# A nanobody against an ERCC4 domain-containing protein

The starting design was a 125-residue nanobody modelled against a largely helical patch of an ERCC4 domain-containing protein from a Cytophagia bacterium.

Target sequence: MENLHKTYHDKSGQLELSVFLKPDYLIVSYKDLSSILPEDYLEFNTQVGNEMFENKIGRLLLDISKMQGFGLSLRAAGVNNLDRLMIQRAPFFVLAIIKGPNLFENLATQTALKMALPLSKKFLAGEMFDSNEVGRKKALDWLLGFPVPSEFK

Starting nanobody: QVQLVESGGGSVQAGGSLRLSCAASGSISSIYAVGWFRQAPGKEREGVAALIPGLDVPYYADSVKGRFTVSLDNAKNTVYLQMNSLKPEDTALYYCAAVVGKSGWWGSPNAEEYWGQGTQVTVSA

Predicted starting complex, target first:
């Protein structure tokens, strides 16, 4: 973790952001969201976008492997605001997702990802990976190795 | 208010195929997502495949990708699981489940969801 620059979490500690420099990327972790209000969720996502803008970072690893309680209101808030709060704040957006434990949540995540990709030219790629050690290594290697077109550099 | 009835289970040799059916009745217009789970003896129930009616974006567990296909026949209100290249480790009790769009809990098996009684699949070496 030599390149860890900054950490941030919401007041509950269930939403965590880690900022890495050289190479530049973010890790966001969602854990137990059952008591998270939509406004606190959006405030956390706004902070993620602020770090993307301030540090010019477009590579995000989203870890939902321990996620539970991600209800419809939070999902709707996230989907409706992803572009404004994150994608448009970043120089480009490449998303790796560490899968959660629940089939329907993974279905919802995959669907949101596929529907979001064509909505912005800045959203270059998104992919989901297993939560085991091999999958996590593949996710980080893919995320850091994804080629970014010169127009976004 | 949603009832789900599975059928199509049985015994088959490794490499064989089966098609499971899940007939839905009741307040089916409220279904947000439908899918298949399985539970082998002594193991926790695990998700297999799922889809959202009206969207062509099915999701599969990695263990079944390329071998299983989930689909929906809207005219018959029936969800299918086509299971090809079956292996002994696919042996389990298979459940159909549906999630109603009112719930904020559908990331959990205990959210506002409806379950069938299950159909047994046995794959012999």

Numbering runs sequentially along each chain, without an antibody scheme. Binder residues A33, F37, A50, A97, V99 and W106 surrounded target F104, while CDR2 followed the same helix through target L107, Q110, T111 and K114. All structures and outcomes here were computed, and none was confirmed by experiment. Each candidate carried substitutions in the running best, initially the starting nanobody.

## CDR3 and the residues around the target helix

Adding G101Y and G104N was predicted to weaken binding. In CDR3, G101 had no stable contact and G104 only grazed target F70, G71 and L72. The variant could not be placed reliably. The loop may have needed glycine's flexibility, though neither substitution was tested alone.

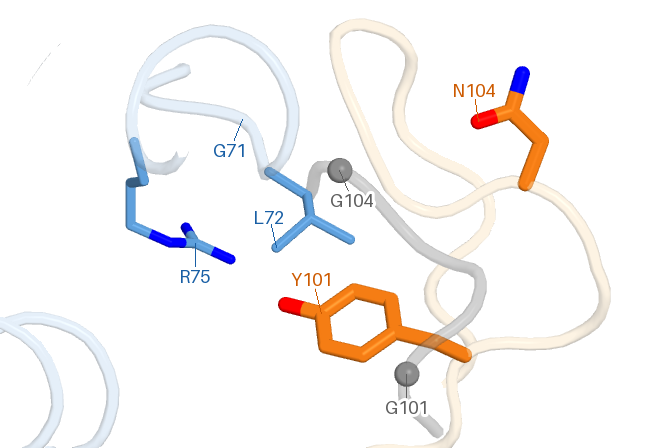
G101Y and G104N overlaid on the earlier pose near target G71, L72 and R75, with old side chains gray, new ones orange and target residues blue. Only one of the repeated predictions is pictured each time, with dashes for its possible hydrogen bonds; the description keeps to bonds found in a majority of the models.

The Y59V and S103F variant's predicted affinity sank far below the running best. Binder Y59 had lain against target L103, N106, L107 and Q110 and hydrogen-bonded to N106, whereas binder S103 just brushed target L72. No dependable pose emerged. Losing the broad tyrosine ring is a plausible cause, but the added phenylalanine may also have mattered.

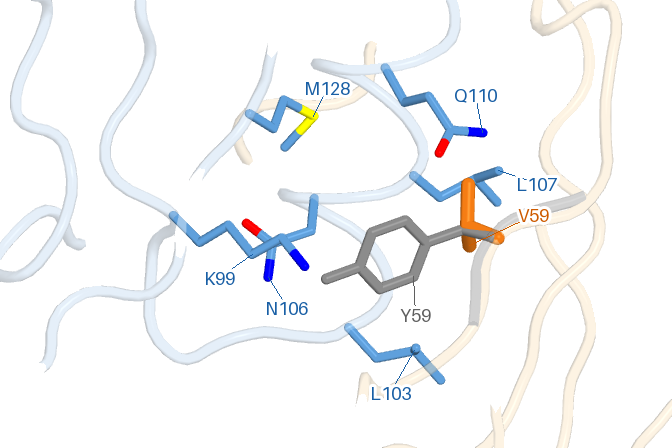
Y59V overlaid on the earlier pose, with target K99, L103, N106, L107, Q110 and M128.

V34T was expected to leave the nanobody binding less tightly. Either residue at this CDR1 position only skimmed target F104, but the pose moved. Binder W106 left F104 and met target V79, and binder G107 gained a backbone hydrogen bond to target R75. A hydroxyl at this normally inward-facing position may have disturbed the loops' support.

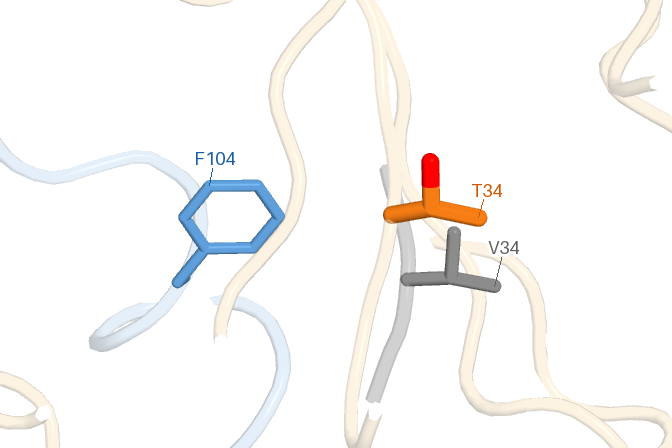
V34T beside target F104.

Relative to the running best, L51M with W105F strengthened the modelled association, and both were carried forward. Binder position 51 remained marginal to target L107. W105 had lacked a steady partner, but in a shifted pose F105 nestled against target Y30, M67 and F70, with a backbone hydrogen bond to N80. Binder W106 traded target F104 for packing and a hydrogen bond with T109. The smaller ring appeared to suit a hydrophobic patch, although this pair alone could not assign credit.

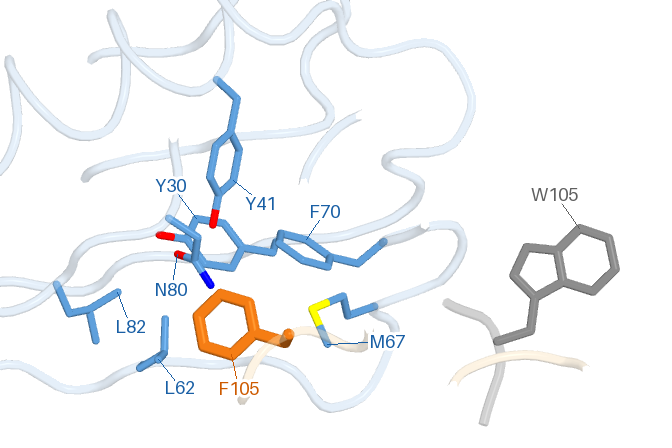
W105F among target Y30, M67, F70 and N80, with the old binder overlaid on the new pose.

The G35V and N110Y variant was predicted to be a much weaker binder than the running best. Binder G35 had lightly touched target F104, and N110 had no consistent contact. The variant found no convincing placement. Valine might have crowded F104, but the pair left the cause open.

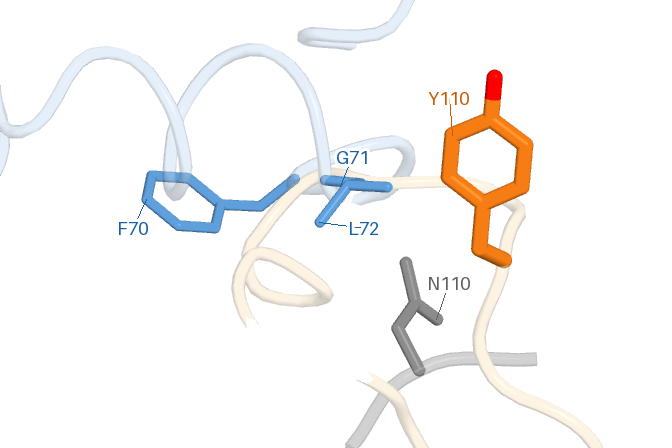
N110Y overlaid on the earlier pose near target F70, G71 and L72.

Compared with the running best, F105W with W106Y made the nanobody a poorer binder in the model. Binder position 105 exchanged target Y30, M67 and F70 for A108. Y106 lay against target R75 and A108, without tryptophan's hydrogen bond to T109. Either loss could explain the decline.

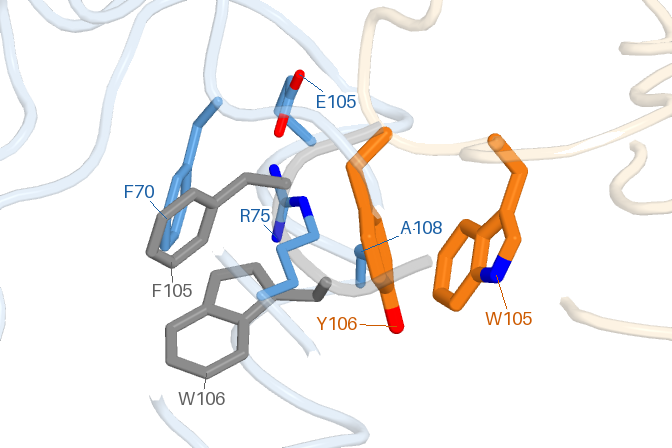
F105W and W106Y near target F70, R75, E105 and A108.

## The cradle for target F104 and the CDR3 aromatics

Adding V99A was predicted to tighten binding, and it joined the running best. Alanine kept the contact with target F104, and binder E113 now reached that ring too. Trimming the branched side chain may have let the ring settle more comfortably.

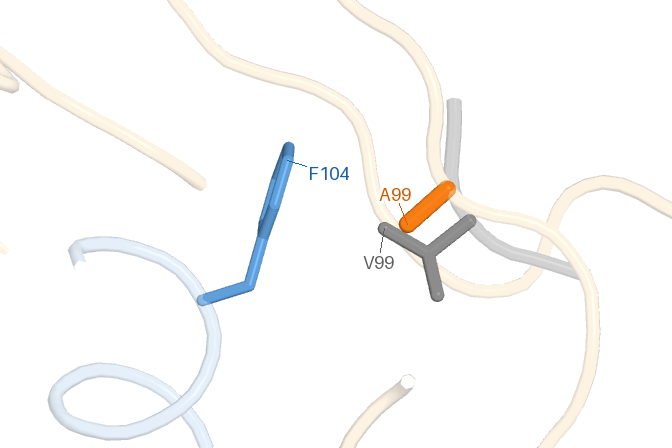
V99A beside target F104.

The F105V variant's computed affinity fell far below the running best. Binder F105 had engaged target Y30, L62, M67 and F70, while valine held no lasting contact. As the pose shifted, binder L55 and V57 lost target M115, and W106 lost target L82. Hydrophobicity apparently was not enough without the ring's reach.

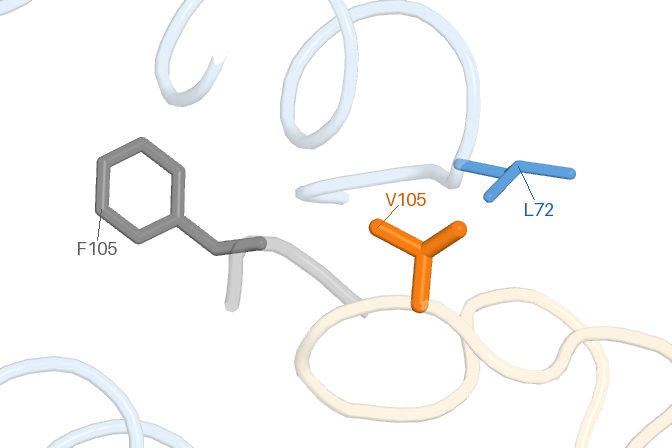
F105V near target L72.

A33I was expected to leave the nanobody binding much less tightly. Binder A33 had sat directly against target F104, and the isoleucine variant had no reliable pose. There was probably too little room for a larger, branched side chain.

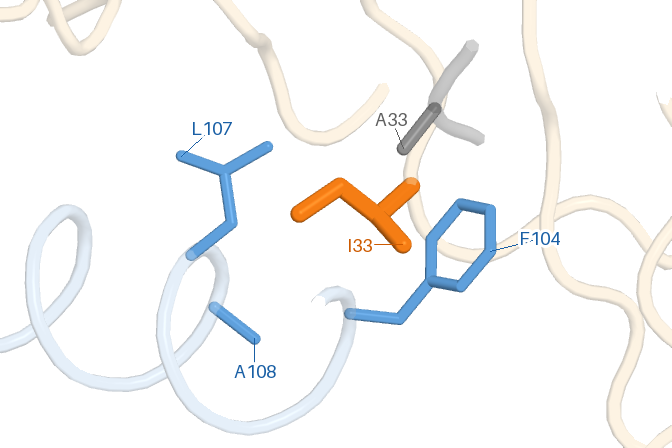
A33I with target F104, L107 and A108.

Relative to the running best, W106L with E113V greatly weakened the predicted association. Binder W106 had spanned target L82, A108, T109, A112 and L117 and hydrogen-bonded to T109. Leucine, whose side chain cannot make that bond, met target Y30 instead. Binder V113 also retained little contact with target F104, so both substitutions may have contributed.

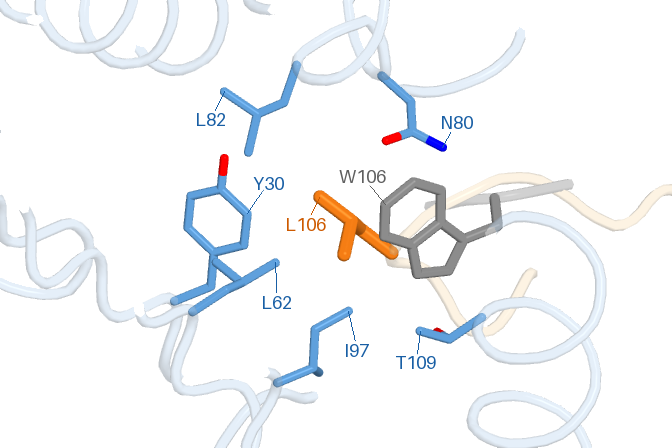
W106L among target Y30, L62, N80, L82, I97 and T109.

The F105G variant was modelled as a far weaker binder than the running best. Glycine only grazed target L72, the pose moved, and binder V57 and W106 lost target M115 and L82, respectively. As with valine, removing the ring seemed to loosen the wider interface.

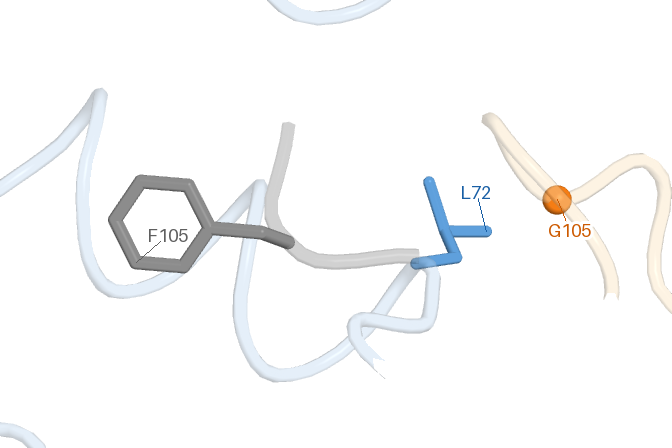
F105G near target L72.

## CDR2 and the surroundings of the CDR3 tip

Against the running best, I52G with K102R made a much poorer predicted binder. Binder I52 had covered target L107 and T111, and K102 had a backbone hydrogen bond to target R75. The variant's placement was uncertain. Glycine removed a hydrophobic side chain from beside the helix, while arginine preserved the charge, but their effects were not separated.

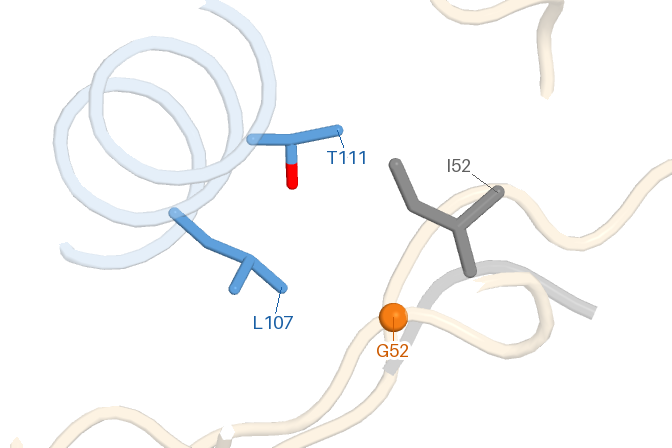
I52G beside target L107 and T111.

Adding G104R was predicted to make binding weaker. Binder G104 had skirted target F70, R75 and E105. Arginine pressed against R75, bringing positive charges together, and binder W106 lost target L82. Repulsion may have contributed, as may lost glycine flexibility, which would also fit the earlier pair containing G104N.

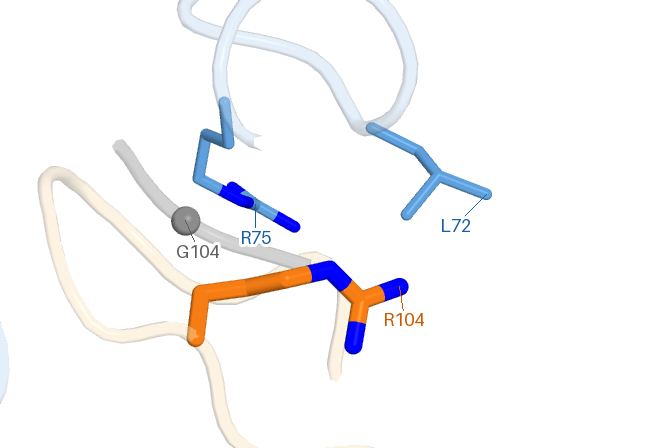
G104R near target L72 and R75.

The M51L variant's predicted affinity stayed about level with the running best, which kept methionine. Both residues scarcely reached target L107, and small contact changes elsewhere had little net effect. This reversion suggested that W105F had supplied the earlier paired gain.

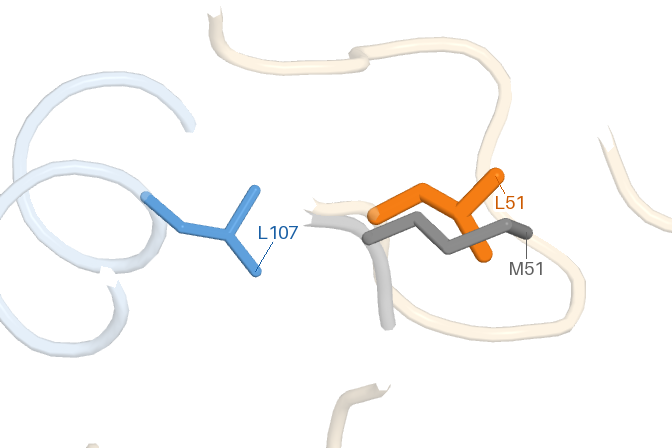
M51L beside target L107.

W106Y alone was expected to leave the nanobody binding less tightly. Tyrosine rested against target R75, giving up the surface formed by L82, A108, T109, A112 and L117, along with the T109 hydrogen bond. The site appeared to prefer tryptophan's larger ring system and its NH donor.

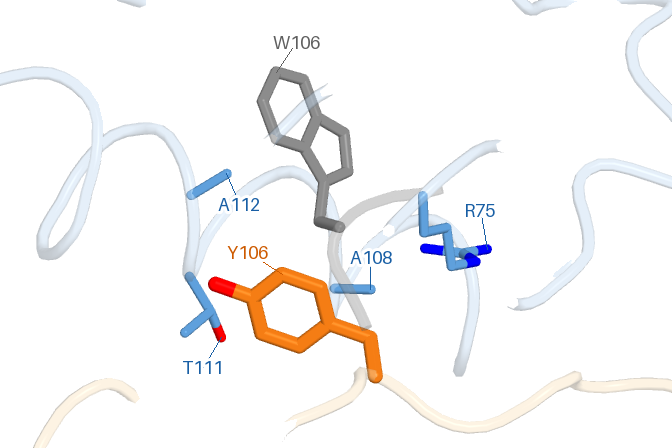
W106Y with target R75, A108, T111 and A112.

Relative to the running best, N110Y alone weakened the computed association. Binder N110 had lightly brushed target G69 and F70, while tyrosine found no stable partner and binder W106 lost target L82. The local contacts did not explain the decline well, so the effect may have run through loop shape.

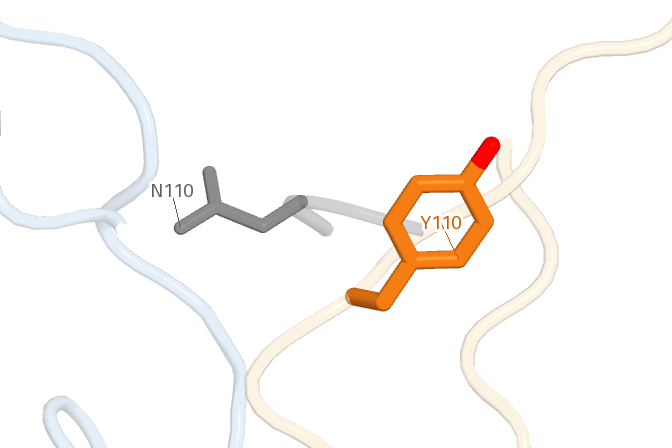
N110Y, with no target residue close enough to be drawn.

The A50V and A99I variant was predicted to bind far more weakly than the running best. Binder A50 had touched target L103, F104 and L107, and binder A99 also met F104. No trustworthy pose remained. Crowding would fit the preference for alanine over valine at position 99, though neither substitution was isolated.

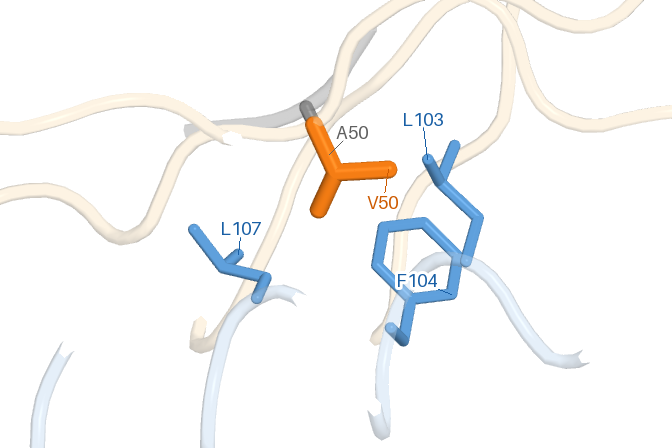
A50V overlaid on the earlier pose beside target L103, F104 and L107.

Compared with the running best, P58T made the nanobody a much poorer binder in the model. Binder positions 57 and 58 both lost backbone hydrogen bonds to target Q110, and L55 lost target M115. Proline's rigidity probably held this part of CDR2 in line with the helix.

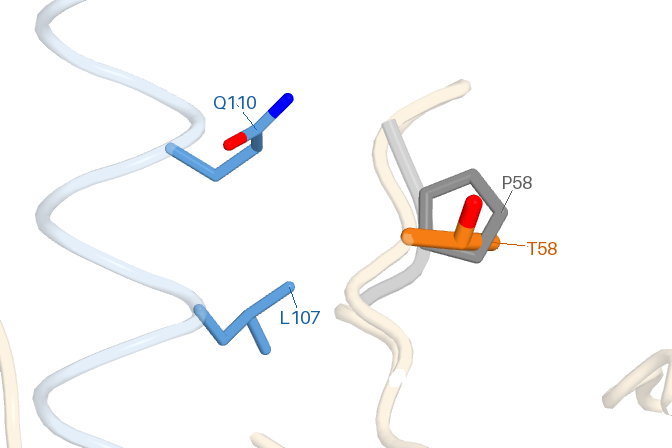
P58T near target L107 and Q110.

## What this target wants from a binder

The best design carried L51M, V99A and W105F. It was predicted to bind far better than the start, with moderate confidence in its modelled interface.

Final nanobody: QVQLVESGGGSVQAGGSLRLSCAASGSISSIYAVGWFRQAPGKEREGVAAMIPGLDVPYYADSVKGRFTVSLDNAKNTVYLQMNSLKPEDTALYYCAAAVGKSGFWGSPNAEEYWGQGTQVTVSA

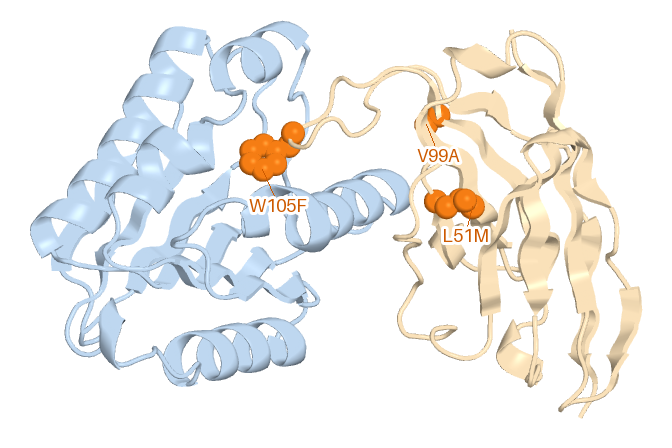
The whole final complex, with the target pale blue, the binder pale orange and the side chains of L51M, V99A and W105F as orange spheres.

The predictions favor a cradle for target F104 lined by small binder residues, with alanine at 33, 50, 97 and 99 alongside F37. In CDR3, they favor phenylalanine at 105 for target Y30, L62, M67 and F70, and tryptophan at 106 for the surface around target T109. Along the helix, they favor keeping the binder's hydrophobic I52, aromatic Y59 and rigid P58, although the evidence for I52 and Y59 came from paired substitutions. Binder position 51 accepted either leucine or methionine.

The same predictions argue against bulkier residues around target F104, small side chains at binder 105, and arginine at binder 104 beside target R75. They also favor keeping binder V34 and N110, where the substitutions tried cost predicted affinity even though those residues hardly met the target.